# Minibinder mutations at an alkyl hydroperoxide reductase interface

The target is Alkyl hydroperoxide reductase subunit C/Thiol specific antioxidant domain-containing protein.

Target sequence: MAFIQDDSEVSARLVEEIDRLVAAHREQGLRGFVVYIAGPEIKDRLERLAAERRLTIPLTYLPKGPDDPALQRYRVDRTVANTVIVYTRKKAVHVATNVTPETFEPIAQAARSIVARRE

Starting binder: NNPDKGENVIFFEWVEDFNINLMEFAVELIDKLVKLGAREITILIEKKKDGSYILNLKYKDKDGIKKEYTFELKNDSEKYLKKAVEKIIKAVQ

Computed backbone of the complex, before any changes:
């Protein structure tokens, strides 16, 4: 899963990388979603992004906006551009912040590792 | 069916009790609905005072007909929610 602070082009490209990763491993049980740290005002932008980039993973926002108390409960760091979490069986196996498309490979490797179960 | 253009932005209301189990429930429910041809899917989950949840589900079916359903979720345990996905999918077919 990913928490995204802004709707920049870098963030859009990151979402595309996440979408491709999930699509490549969907039959192996890989799932993902993206939460924008923004309120309902971002809805139309998210709909356009999903259509333009042909996304297959869910995009959502926070109905209470960036100050939603849930972010503090889940320790989402609001000082970074994004947080990407790869987890299995409710245990995080990889956490990264300020991810770009160019730094995405460690996330992809972690996701492939959990669906392949290679030890 | 797998046209990428069939995917929809999904609305979640994050009330004070957001948790990962509810999010994973919603993702699984959406995946199954899309496979049935559903589009423009909206999911609203509100927590009741007794700790159960109200789910409002809206979508367009494969024929373009708008559907709306309301379900009650007794709790947010992973075991219960996995069964709830299957019950909801069966009920909307």

All structures and binding outcomes here are computed predictions, not laboratory measurements.

## The first strand, first helix and their surroundings

What does Asp4Glu + Glu16Leu + Asn19Ile + Glu24Leu do to the binder, whose Glu24 packs against and hydrogen-bonds to target Tyr87?

Result: This candidate is predicted to impair binding and has no reliable bound structure. Leucine cannot make Glu24's side-chain hydrogen bond, one possible cause.

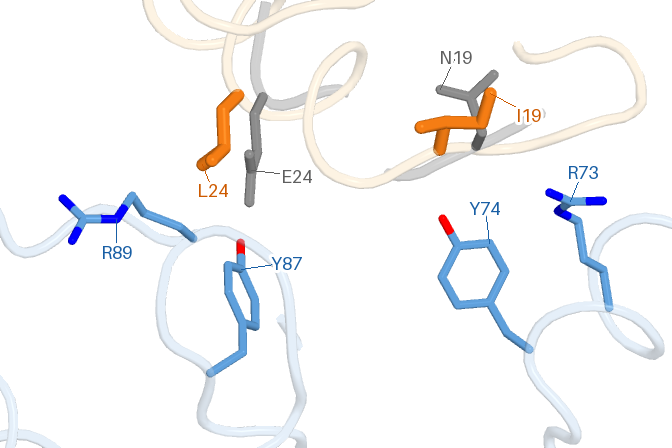
Glu24Leu and Asn19Ile, with old side chains gray, new ones orange, and target residues, including Tyr74 and Tyr87, blue. The close-ups each come from a single predicted structure, whose polar contacts are dashed; some don't hold up in repeat predictions, and the text doesn't count them.

How does Phe11Met + Glu13Asp + Ile20Val + Glu78Leu fare, given that binder Phe11 meets target Lys43 and Tyr61, and binder Ile20 meets target Met1 and Tyr87?

Result: Affinity is expected to fall. Placement on the target becomes uncertain, and no mutation can be singled out.

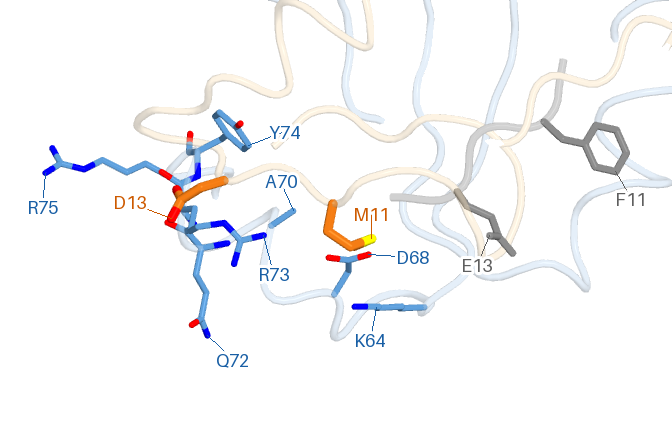
Phe11Met and Glu13Asp, shown with target Lys64, Arg73 and Tyr74.

Binder Phe12 contacts target Thr60, binder Asn21 hydrogen-bonds to target Lys90, and binder Val27 rests on target Arg31, Phe33 and Pro58. What follows from Asp4Gln + Phe12Met + Asn21Trp + Val27Ile?

Result: The combination is expected to reduce affinity, with no dependable docking. Larger side chains at 21 and 27 may crowd the helix face.

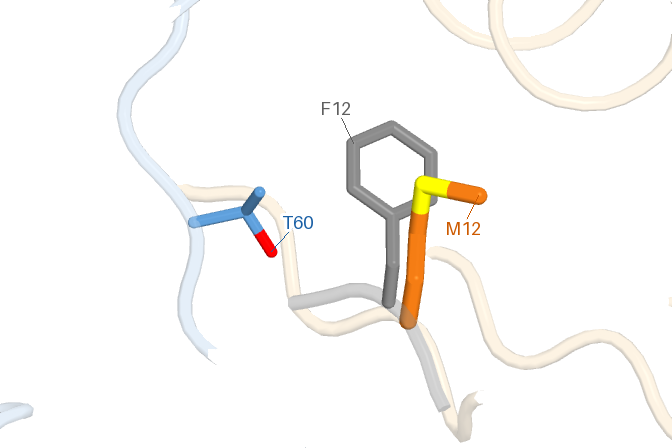
Phe12Met, shown with target Thr60.

What about Glu7Asp + Val9Ile + Met23Phe + Glu78His, where binder Val9 and Met23 touch target Glu47 and Phe33, respectively?

Result: Predicted binding is impaired, and the complex is poorly defined. Added bulk at either contact could contribute.

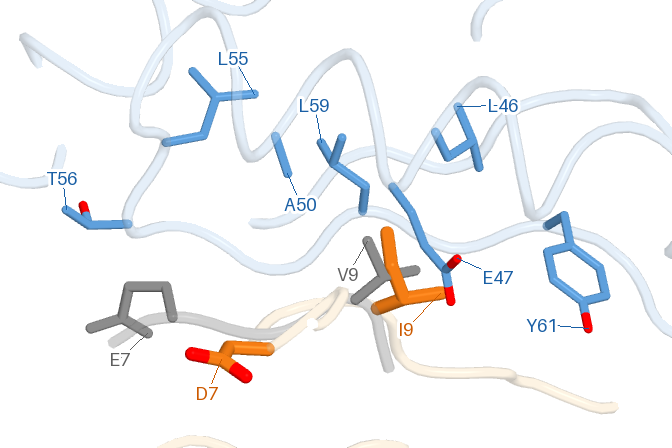
Val9Ile and Glu7Asp, shown with target Glu47, Ala50 and Leu55.

Binder Ile10 lies against target Pro58 and shares a backbone hydrogen bond with target Leu59. What does Ile10Arg do?

Result: It is predicted to impair binding. No clear arrangement emerges; arginine may replace isoleucine's packing poorly in this background.

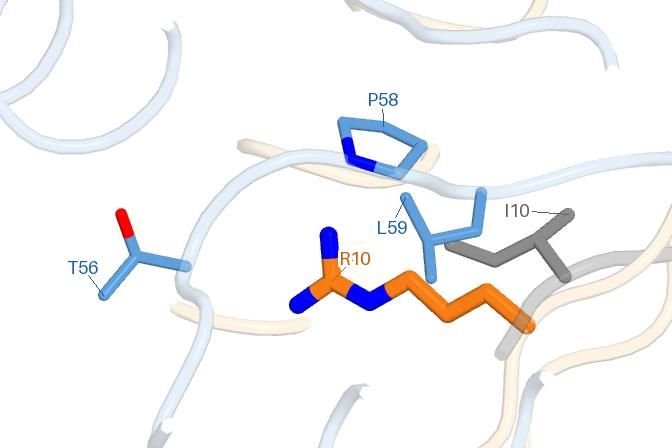
Ile10Arg, shown with target Thr56, Pro58 and Leu59.

How does Phe12Asn compare, when binder Phe12 both packs against target Thr60 and hydrogen-bonds to it through the backbone?

Result: Reduced affinity is expected, and the binder cannot be placed reliably. Small, polar asparagine probably offers too little nonpolar surface.

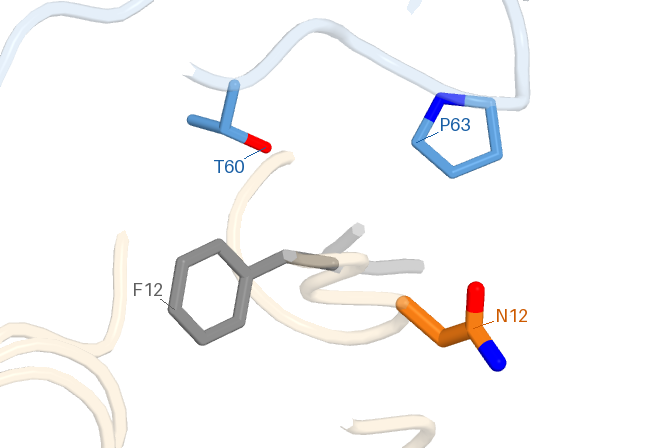
Phe12Asn, shown with target Thr60 and Pro63.

What if Ile10Pro replaces the binder residue that meets target Pro58 and Leu59?

Result: This is expected to reduce affinity, leaving the bound structure uncertain. Proline lacks a backbone NH and likely disturbs strand pairing.

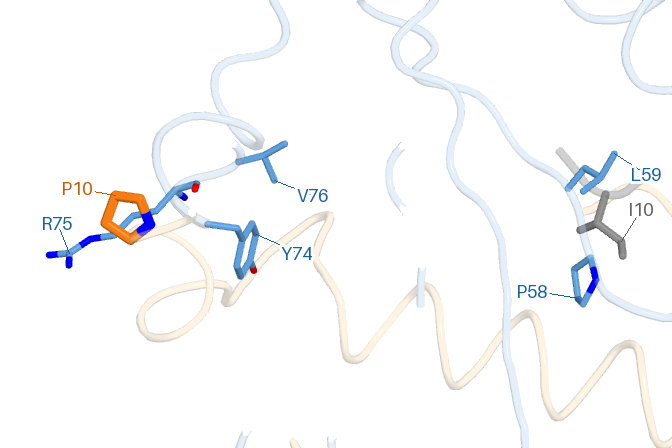
Ile10Pro, shown with target Pro58 and Leu59.

## The loops and the interface rim

Binder Glu16 only grazes target Lys64. Does Glu16Asp matter?

Result: Predicted binding is essentially unchanged, and the starting binder remains the running best. Asp16 has no lasting target contact, suggesting that the original one contributes little.

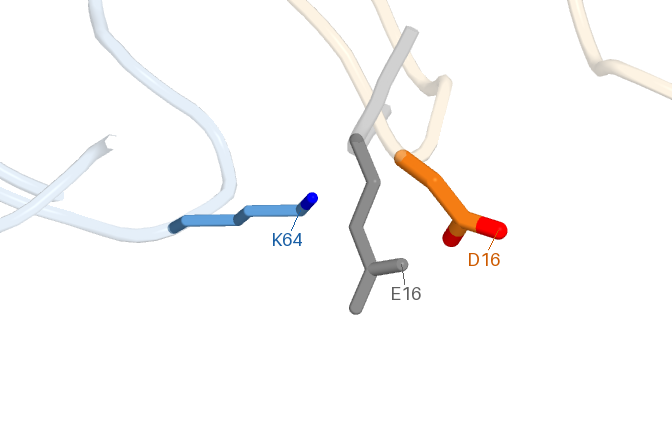
Glu16Asp, shown with target Lys64.

What happens with Glu7His + Glu16Lys, which replaces binder glutamates that brush target Leu55 and Lys64?

Result: The pair is predicted to impair binding and yields no trustworthy complex. Repulsion between binder Lys16 and target Lys64 is possible, but such faint contacts explain little.

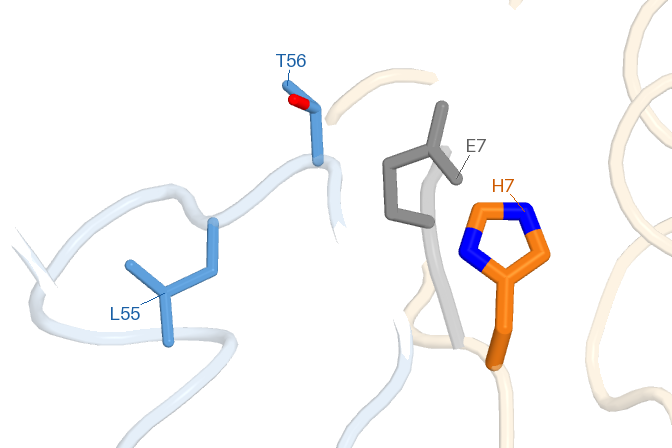
Glu7His, shown with target Leu55 and Thr56.

Binder Thr42 has no stable partner on the target, and binder Glu78 scarcely reaches target Lys90. How does Thr42Arg + Glu78Asp fare?

Result: It is expected to enhance affinity and becomes the running best. Binder Arg42, Asp78 and Glu13 gain salt bridges to target Glu47, Lys90 and Lys43, respectively. Better charge pairing probably helps, though neither mutation is tested alone.

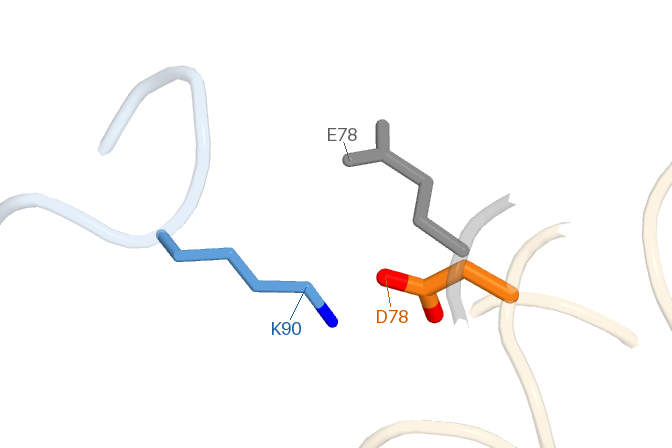
Glu78Asp, shown with target Lys90.

## The first strand and the loop after it

What does Phe12Ile do where binder Phe12 rests on target Thr60 and uses its backbone to hydrogen-bond with target Leu59 and Thr60?

Result: It is predicted to improve binding greatly and is carried forward. Ile12 keeps both hydrogen bonds and packs against target Pro58 instead, while binder Glu13 gains a hydrogen bond to target Tyr61. A branched, strand-favoring hydrophobic residue may seat the strand better.

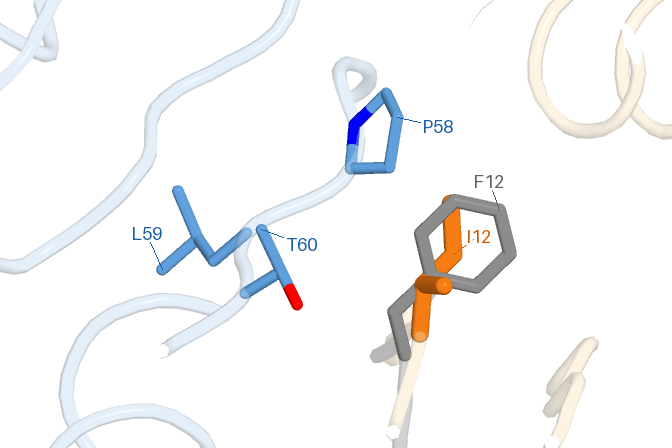
Phe12Ile, shown with target Pro58, Leu59 and Thr60.

Binder Glu13 and Glu16 now form salt bridges with target Lys43 and Lys64, binder Trp14 hydrogen-bonds to target Thr60, and binder Ile20 touches target Met1 and Tyr74. What about Glu13Phe + Trp14Phe + Glu16Gly + Ile20Leu?

Result: Expected affinity drops sharply. Packing persists at 13, 14 and 20, but both salt bridges disappear, as do hydrogen bonds from 13 and 14 to target Tyr61 and Thr60. These polar losses are a likely cause.

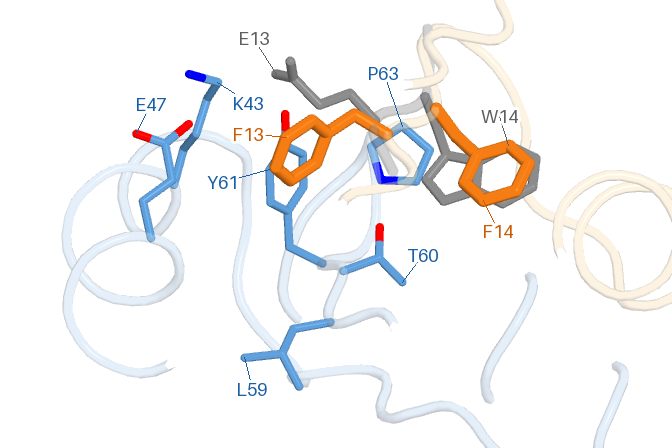
Glu13Phe and Trp14Phe, shown with target Lys43, Thr60, Tyr61 and Pro63.

How does Asp17Glu compare, given binder Asp17's salt bridge to target Arg73?

Result: Predicted binding improves, so Glu17 joins the running best. It only skims target Pro63 and Arg73, while binder Phe18 gains contact with target Phe3. The loop may settle differently, but the contacts give no clear explanation.

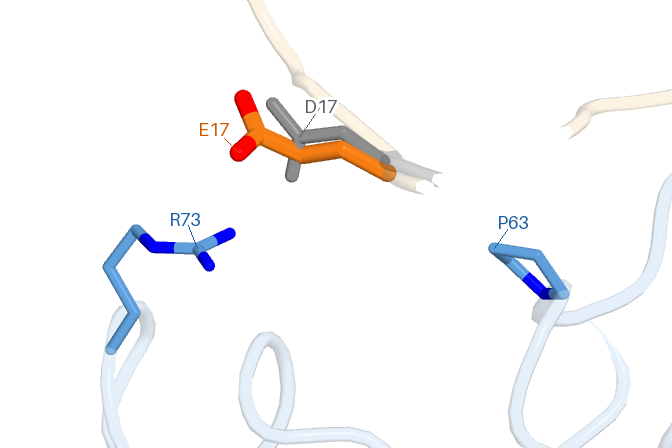
Asp17Glu, shown with target Pro63 and Arg73.

## The helix face and adjoining loop

Binder Val27 sits against target Arg31 and Phe33. What does Val27Trp do?

Result: It is expected to reduce affinity substantially. Trp27 adds packing with target Pro58 and a hydrogen bond to target Gly32's backbone, but binder Met23 loses target Pro58 and binder Glu24 loses its salt bridge to target Lys90. The large ring may displace its neighbors.

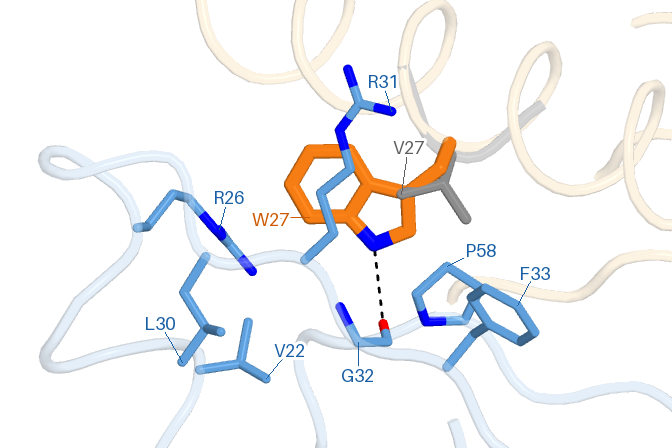
Val27Trp, shown with target Arg31, Gly32, Phe33 and Pro58.

Binder Phe18 nestles among target Phe3, Val35, Leu62, Pro63, Ala70 and Tyr74, and binder Arg42 pairs with target Glu47. What follows from Phe18Ile + Asn19Leu + Ile20Met + Arg42His?

Result: This candidate is predicted to impair binding severely and has no reliable placement. Losing the aromatic ring and the positive charge could both matter.

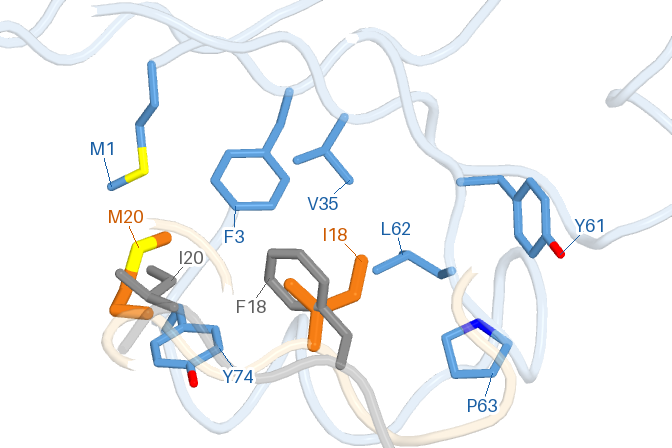
Phe18Ile and Ile20Met, shown with target Met1, Phe3, Leu62 and Tyr74.

## Along the first strand

How does Ile10Lys + Phe11Leu fare, with binder Ile10 touching target Pro58 and binder Phe11 touching target Lys43, Leu46, Glu47, Leu59 and Tyr61?

Result: Expected affinity stays about level, and the running best stands. Lys10 packs against target Thr56 and Pro58 and hydrogen-bonds to the target backbone at Thr56 and Leu59. Leu11 loses target Leu59 and Tyr61, so gains and losses may cancel.

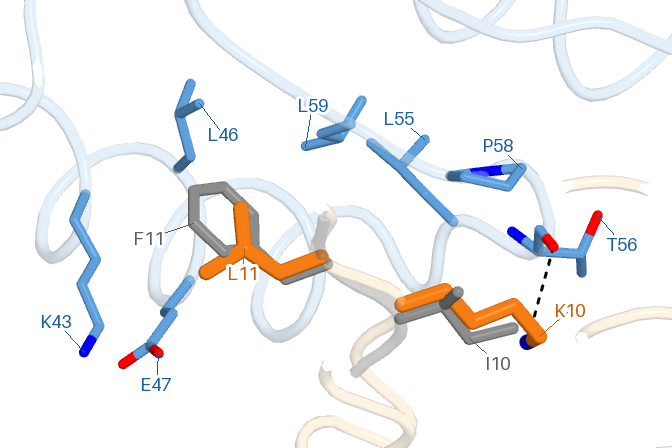
Phe11Leu and Ile10Lys, shown with target Leu46, Thr56 and Pro58.

What about Ile10Lys + Phe11Leu + Val15Lys + Ile20Leu, where binder Val15 brushes target Pro63 and binder Ile20 contacts target Met1 and Tyr74?

Result: Together these are predicted to improve binding, and all are kept. Lys10 and Leu11 repeat the previous candidate's contacts, Lys15 has no persistent partner, and Leu20 additionally reaches target Phe33. That packing may help, although Ile20Leu is not separated from Val15Lys and also appears in an earlier candidate with much weaker predicted binding.

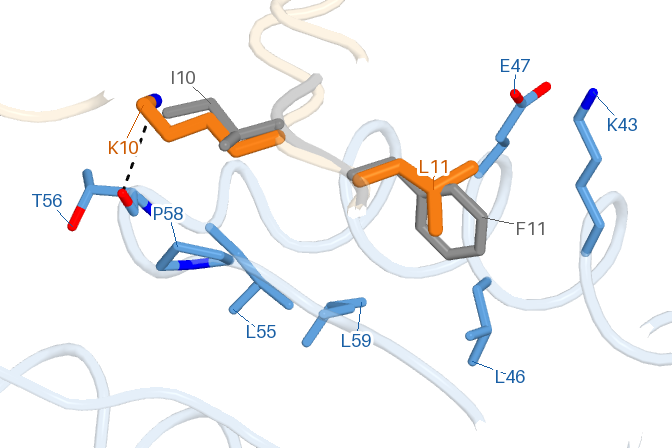
Phe11Leu and Ile10Lys, shown with target Lys43, Glu47 and Leu59.

## The whole interface

The best design overall carries Ile10Lys + Phe11Leu + Phe12Ile + Val15Lys + Asp17Glu + Ile20Leu + Thr42Arg + Glu78Asp and is predicted to bind far better than the start.

Final binder: NNPDKGENVKLIEWKEEFNLNLMEFAVELIDKLVKLGAREIRILIEKKKDGSYILNLKYKDKDGIKKEYTFELKNDSDKYLKKAVEKIIKAVQ

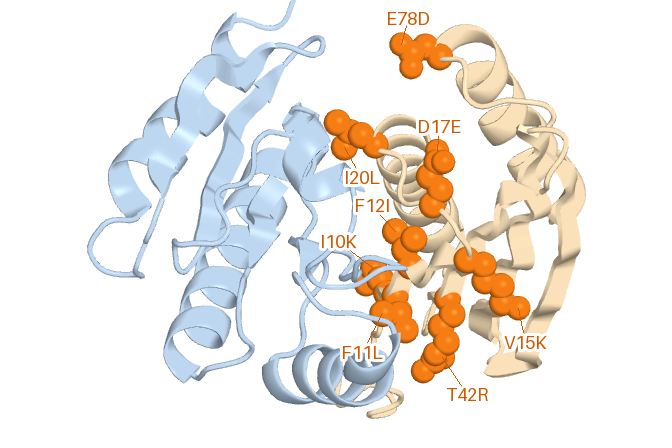
The final complex, with the target pale blue, the binder pale orange, and side chains that differ from the start as orange spheres.

The predictions favor a binder strand whose backbone at 10 and 12 pairs with target Leu59, with isoleucine at 12 against target Pro58. They also favor nonpolar packing: an aromatic residue at 18 beside target Leu62 and Tyr74, and leucine at 20 and compact valine at 27 against target Phe33.

Around this core, the favored designs match charges: acidic binder residues at 13 for target Lys43 and at 24 and 78 for target Lys90, and arginine at 42 for target Glu47. The predictions disfavor proline or arginine at 10, asparagine at 12 and tryptophan at 27. Less certainly, since the mutations come in groups, they argue against removing binder Phe18's ring or the polar contacts of binder Glu13, Trp14 and Glu24.